# Side-chain swaps in a minibinder against a rhodanese-like protein

A surface made of short helices and proline-containing loops poses an awkward chemical problem. Small nonpolar side chains lie beside hydroxyls, charges and exposed backbone, so a binder must cover the hydrophobic atoms without leaving the polar ones buried and unpaired. The site studied here belonged to a rhodanese-like domain-containing protein from Acidipropionibacterium acidipropionici.

Target sequence: METPVVEVSIDDLASERSGEGAPVVLDVREDWERGIVSIPDDRWVPLGRIREGGWSAVADAVADPAGNAPAEVVVYCKAGVRSAEAVRLLSAGAPAGTRLRSLAGGVLAVPGAPRY

Starting minibinder, 64 residues: QPLYEGFKSPEEYKEVRRLFRAARDNGDEEAKEKLRKFFRENPDARTVFKLLQPSPFLNKLEQQ

Predicted complex (target, then binder):
Amino acid sequence: METPVVEVSIDDLASERSGEGAPVVLDVREDWERGIVSIPDDRWVPLGRIREGGWSAVADAVADPAGNAPAEVVVYCKAGVRSAEAVRLLSAGAPAGTRLRSLAGGVLAVPGAPRY
Amino acid sequence: QPLYEGFKSPEEYKEVRRLFRAARDNGDEEAKEKLRKFFRENPDARTVFKLLQPSPFLNKLEQQ
Repeated sequence: METPVVEVSIDDLASERSGEGAPVVLDVREDWERGIVSIPDDRWVPLGRIREGGWSAVADAVADPAGNAPAEVVVYCKAGVRSAEAVRLLSAGAPAGTRLRSLAGGVLAVPGAPRY
Repeated sequence: QPLYEGFKSPEEYKEVRRLFRAARDNGDEEAKEKLRKFFRENPDARTVFKLLQPSPFLNKLEQQ
């Protein structure tokens, strides 16, 4: 069953990262894409691993320093398509207290991001 | 690689960062006003700066 994916804009993400309860940012692109542009202090798990393992594939990468699941995760890719899929895949296994959102327009929504 | 490409130059980014530190760390009111003006006039740079230098101070600055 397909459920709607909640999105967040790049402007709102930037503001949320500066506030209380800053989301963990998760990049699901391929390794070679990370060298082109990436959001600072993000976490990285390629979509293929998420397709194989669901939440288990990301749990350690997104955990807080105490090892607990974060309250908020924003998932991104190049343009938003792969990250929407990742959110759907992760929702089945994510803890009840973890909200998952996709970055609208992907990393290309960042002003000045290189096109590729 | 770095997101500073949303700025006109690395020098512009460094100056905005200097204003940010003066405003946050020293309570420099002139730096706060310059930073507010810069962000108002340069919304793309504001977004990029907040991504590069996330800080609760930035949300407070914009509320004042």

All structures and outcomes were computed, and no experiment supports these estimates of interface quality. Each design was made from, and compared with, the current lead, initially the starting sequence.

## L3M/E5N

The swaps L3M/E5N, in binder helix 1, were computed to be favorable and were carried forward. Met3 lay against target Pro40, as leucine had. Glu5 had only grazed target Gly112, whereas Asn5 rested against it and hydrogen-bonded to its backbone. A short neutral amide plausibly suits exposed backbone, although neither swap was tested alone.

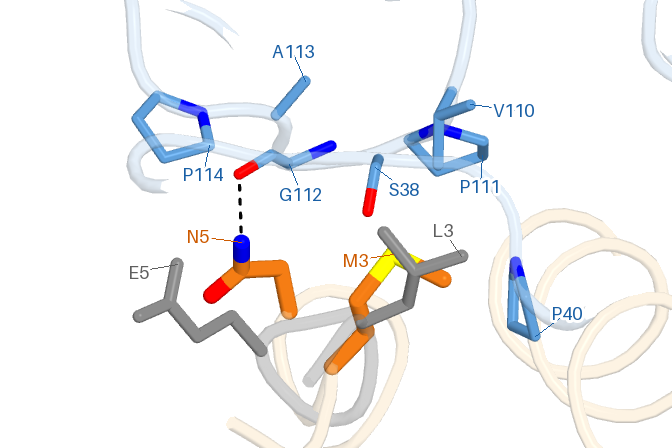
L3M/E5N near target Pro40 and Gly112, with old side chains gray, new ones orange and target residues blue. These views use one predicted model apiece and draw its polar contacts as dashes; the text follows the consensus of the predictions, so the two can differ.

## T47I

In helix 4, T47I was predicted to be helpful, and this design became the current lead. Threonine had touched target Ile10 and Pro111 and hydrogen-bonded to Asp11. Isoleucine lay against Asp11 and Pro111, while binder Arg46 gained a salt bridge to Asp11. The carboxylate may have been better served by a charged partner than by a hydroxyl.

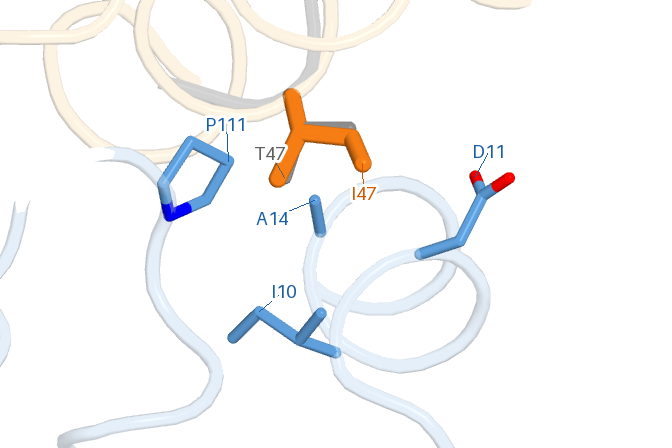
T47I with target Ile10, Asp11 and Pro111.

## P2V/S55L

P2V/S55L was predicted to be very harmful. In the current lead, Pro2 of helix 1 brushed target Ile36, and the loop residue Ser55 made a backbone hydrogen bond to target Ser18. The new design could not be placed reliably, so no contacts were available to explain the loss.

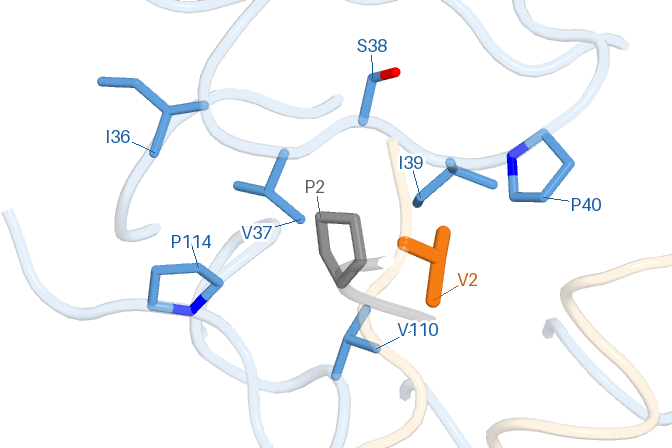
P2V laid onto the earlier design's pose, near target Ile36, Val37 and Pro114.

## N5H/K50M

The computed effect of N5H/K50M was unfavorable. His5 preserved the hydrogen bond to the target's Gly112 backbone and also reached Pro114. In helix 4, Met50 touched target Ala14 and Ser15 but lacked lysine's hydrogen bond to Ser15. That loss may have outweighed the gains, which included a bond from binder Asn59 to the backbone of target Ser18, but histidine could also have contributed.

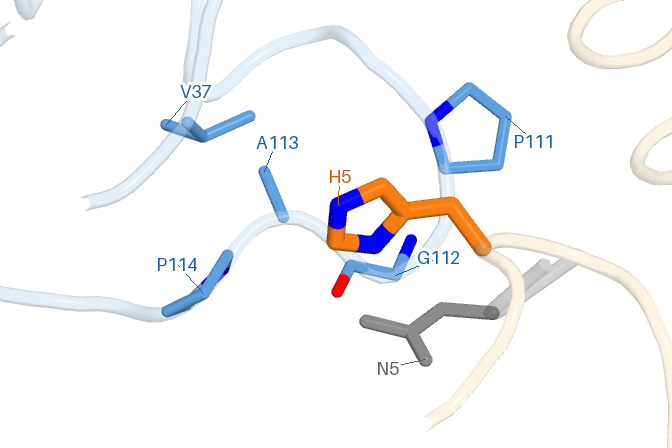
N5H beside target Gly112 and Pro114.

## D44Y

On its own, D44Y in helix 4 was computed to be strongly unfavorable. Both aspartate and tyrosine rested against target Pro111, so the contacts did not explain the result. Aspartate often stabilizes the start of a helix, a role that tyrosine might have filled poorly.

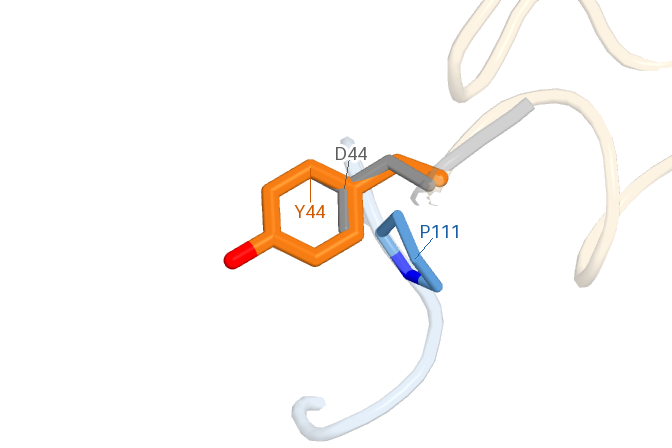
D44Y next to target Pro111.

## M3F/I47V

Combining M3F with I47V was predicted to be harmful. Met3 had lain against target Pro40 and Val110, but Phe3 found no stable contact, perhaps because a rigid ring could not follow the surface as methionine did. The smaller Val47 still met target Asp11 and Pro111. The contacts pointed toward position 3 without isolating it.

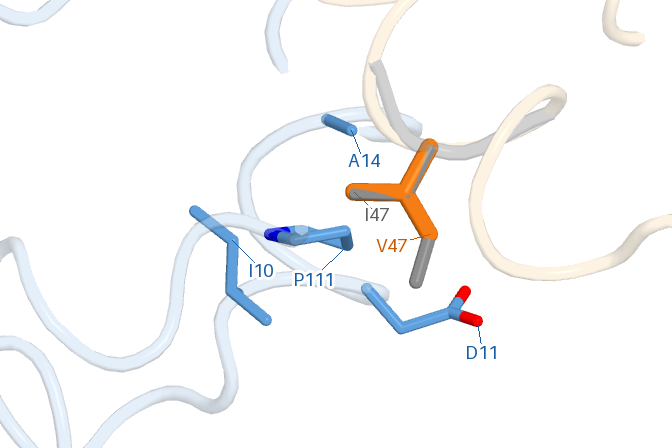
I47V with target Asp11 and Pro111.

## P54S/N59T

The prediction for P54S/N59T was highly unfavorable, and no dependable binding geometry emerged. The binder's loop residue Pro54 had leaned on target Arg17, while Asn59 in helix 5 had touched target Ser18 and hydrogen-bonded to the Ser15 backbone. Serine may have loosened the loop, or threonine may have lacked the amide's reach.

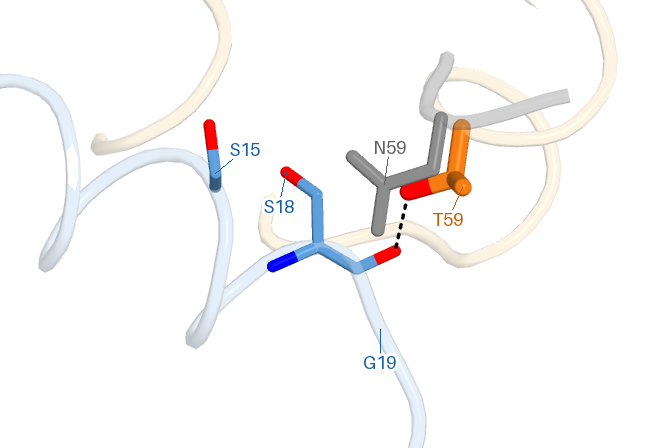
N59T near target Ser15, Ser18 and Gly19.

## I47K/L51V

I47K/L51V, both in helix 4, was predicted to be severely harmful and left the binder's placement uncertain. Ile47 had covered target Asp11 and Pro111, and Leu51 had spanned target Ile10, Ala14 and Val110. Although lysine could in principle pair with Asp11, adding charge beside this nonpolar patch while shortening the leucine probably disrupted its packing.

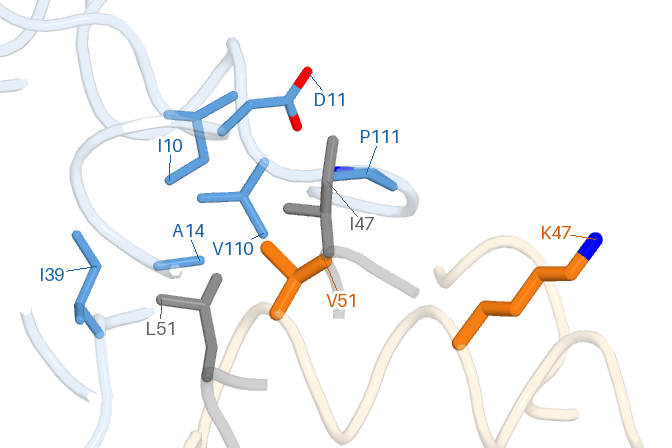
I47K/L51V with target Ile10, Asp11, Ala14, Val110 and Pro111.

## P54A/P56H

Together, P54A/P56H were computed to be very unfavorable. Ala54 retained the contact with target Arg17. In helix 5, Pro56 had only skimmed target Ser18, whereas His56 formed a backbone-to-backbone hydrogen bond with it, bonded to the target's Gly19 backbone and touched Gly19 and Glu20. Binder Asn59 also gained a bond to the Ser18 backbone. These gains did not explain the outcome, which might instead reflect the rigidity lost with both prolines.

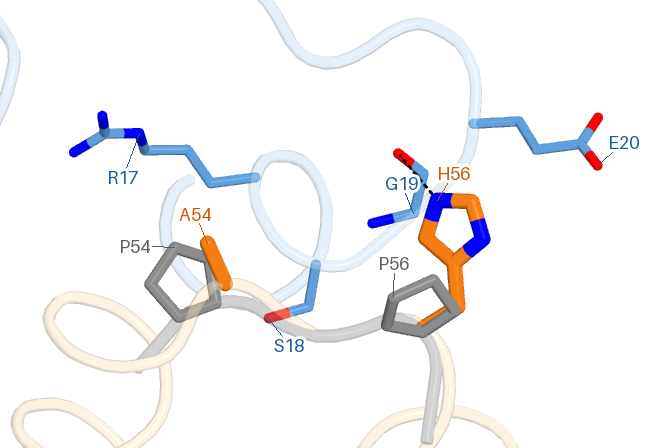
P54A/P56H alongside target Arg17, Ser18, Gly19 and Glu20.

## L51W

The single swap L51W was predicted to be very harmful. Leucine had fitted among target Ile10, Ala14 and Val110, but tryptophan yielded no credible complex. The indole was probably too large for this space, suggesting that hydrophobicity alone was insufficient.

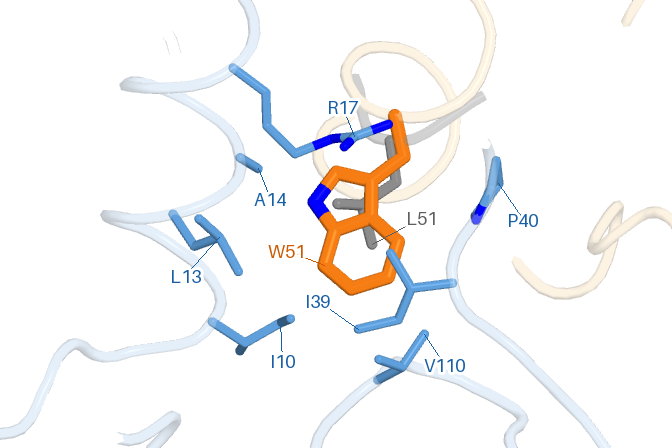
L51W among target Ile10, Ala14 and Val110.

## I47L/V48E

For I47L/V48E, the computed outcome was strongly unfavorable, with no trustworthy arrangement of the two chains. Both original helix 4 residues had contacted target Pro111. Glutamate would bring a charge against that nonpolar ring, and leucine would shift the branching beside target Asp11. Either could have spoiled the fit.

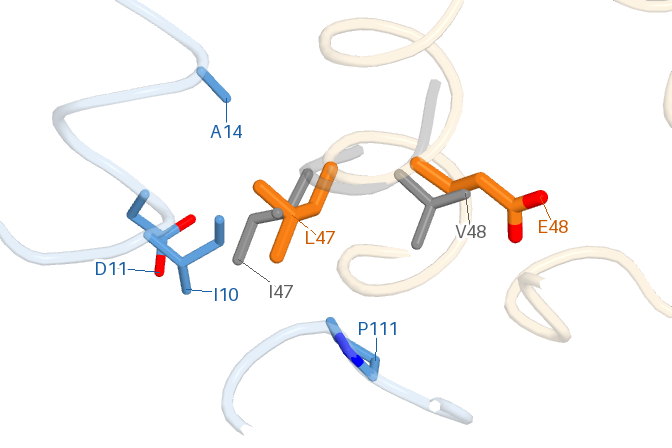
I47L/V48E near target Asp11 and Pro111.

## D44E/S55Y

D44E/S55Y was predicted to be highly harmful. Asp44 had adjoined target Pro111 and Ser55 had made a backbone hydrogen bond to target Ser18, but the new design could not be positioned with confidence. A bulky tyrosine might have distorted the binder's loop, although the longer acid could share responsibility.

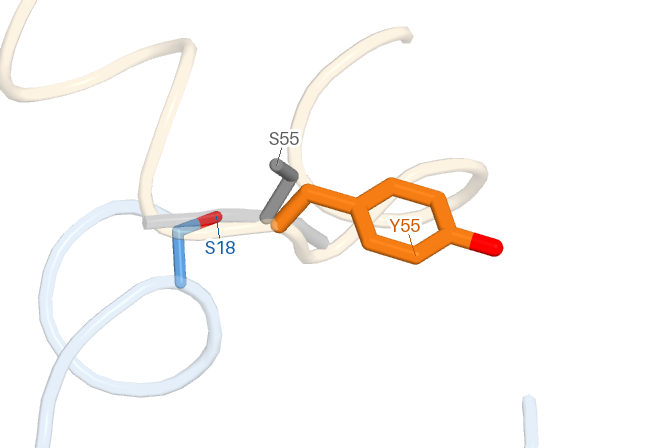
S55Y beside target Ser18.

## G6A/L52I

The pair G6A/L52I was computed to be favorable, and both swaps entered the current lead. In helix 1, Gly6 had scarcely reached target Pro111, whereas alanine settled against it. Position 52 in helix 4 remained at the fringe of target Pro40. Alanine's methyl group, which adds nonpolar surface and favors a helix, offered the likelier explanation, though it was not tested separately.

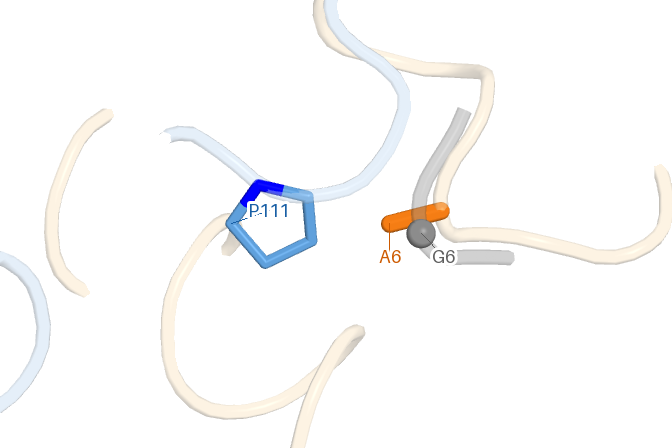
G6A next to target Pro111.

## R46Y/I52E

Introducing R46Y/I52E into helix 4 was predicted to be very harmful. Tyr46 lost arginine's salt bridge to target Asp11 and made no lasting contact in return. Glu52, like isoleucine, only grazed target Pro40, while binder Pro2 lost the contacts it had by then with target Val37 and Pro114. Losing the charge pair was a plausible cause, inseparable here from adding the acid.

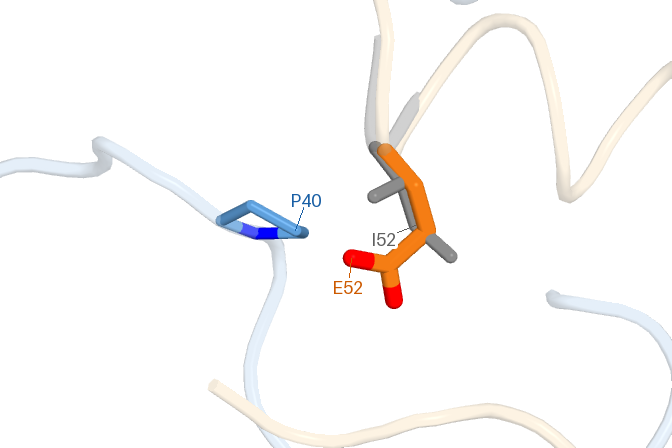
I52E near target Pro40.

## A6N/V48W

A6N/V48W was computed to be strongly unfavorable. Asn6 stayed against target Pro111 and added a hydrogen bond to its backbone, but Trp48 merely brushed target Val110 and Pro111, where valine had sat against the proline. Binder Pro2 parted from target Val37, and binder Met3 from target Pro40 and Val110. The added bulk may have pushed helix 1 outward.

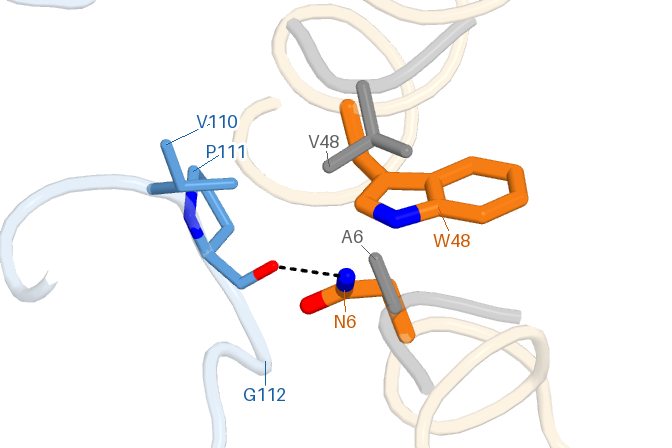
A6N/V48W with target Val110, Pro111 and Gly112.

## D44E/K50N

The predicted effect of D44E/K50N was severely harmful. Glu44 kept the contact with target Pro111. Lys50 had lain along target Ala14 and Ser15 and hydrogen-bonded to the latter, whereas Asn50 kept Ala14 but bonded to target Ser18 instead. As with K50M, losing the Ser15 bond accompanied a poorer result, though both designs carried another swap.

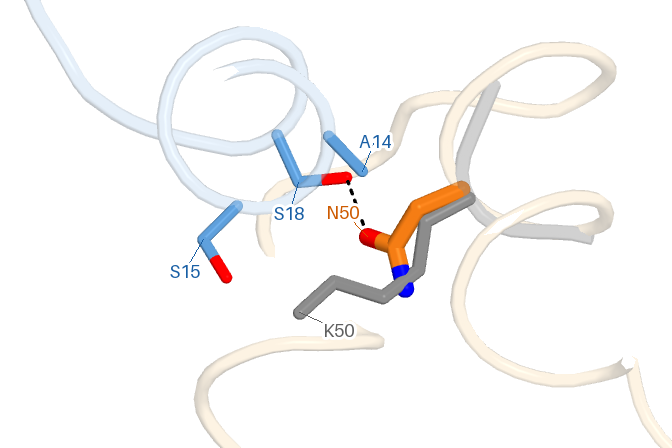
K50N beside target Ala14, Ser15 and Ser18.

## I47M

I47M alone was computed to be very unfavorable. Methionine retained isoleucine's contacts with target Asp11 and Pro111 and added Ile10, but binder Asn59 lost its hydrogen bond to the target's Ser15 backbone. The longer side chain may have shifted the binder enough to disturb this distant interaction.

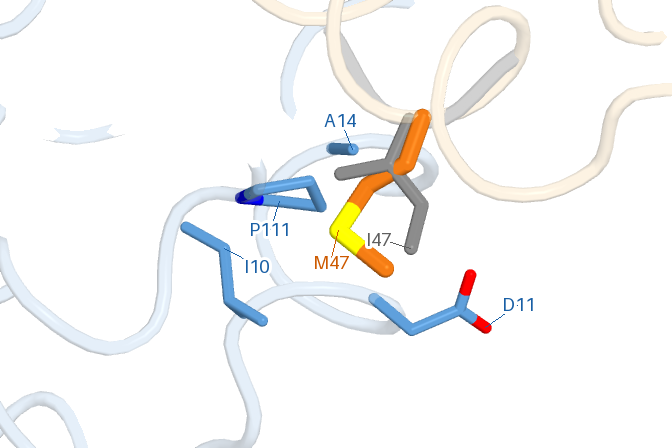
I47M with target Ile10, Asp11 and Pro111.

## L51I/P54L

The swaps L51I/P54L were predicted to be highly harmful, and the complex could not be modelled reliably. Leu51 had occupied the target's Ile10, Ala14 and Val110 patch, and Pro54 had met target Arg17. Both replacements were nonpolar, so altered branching or lost loop rigidity seemed likelier causes than polarity.

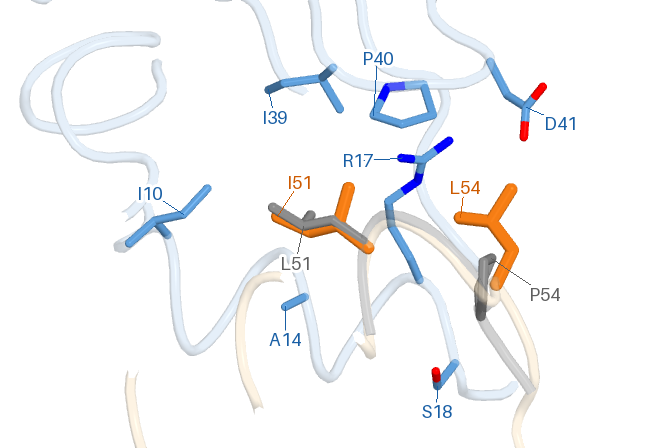
L51I/P54L laid onto the earlier design's pose, near target Ile10, Ala14 and Arg17.

## L3M/E5N/G6A/T47I/L52I and the preferences of the site

The best design combined L3M/E5N, T47I and G6A/L52I. It was computed to be far more favorable than the start, and its interface was predicted with confidence.

Final sequence: QPMYNAFKSPEEYKEVRRLFRAARDNGDEEAKEKLRKFFRENPDARIVFKLIQPSPFLNKLEQQ

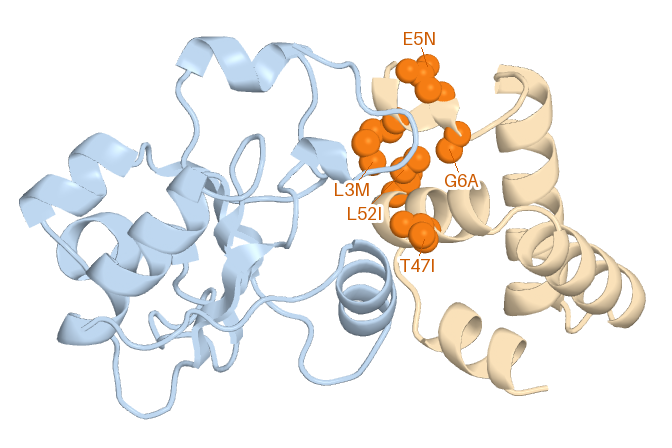
The whole final complex, with the target pale blue, the binder pale orange and side chains that differ from the start as orange spheres.

The predictions favored a binder centered on modestly sized nonpolar side chains: Leu51 against target Ile10, Ala14 and Val110, with Ala6, Ile47 and Val48 around target Pro111, flanked by the short Asp44. In helix 1, Pro2 covered target Val37 and Pro114, and the flexible Met3 reached target Pro40 and Val110.

Around this center, they favored matched polar partners: a positive Arg46 for target Asp11, a small Asn5 amide for the target's Gly112 backbone, and Lys50 and Asn59 for target Ser15. The binder's loop fared best with Pro54 against target Arg17 and a small Ser55 beside target Ser18. Many of these preferences rested on paired swaps, and the clearest evidence concerned positions 44, 47 and 51.

On these predictions, a binder should avoid aromatic bulk at closely fitted positions, new charges in the nonpolar center, the removal of prolines around its loop, and extra contacts gained at the expense of the salt bridge to target Asp11 or the hydrogen bonds to target Ser15.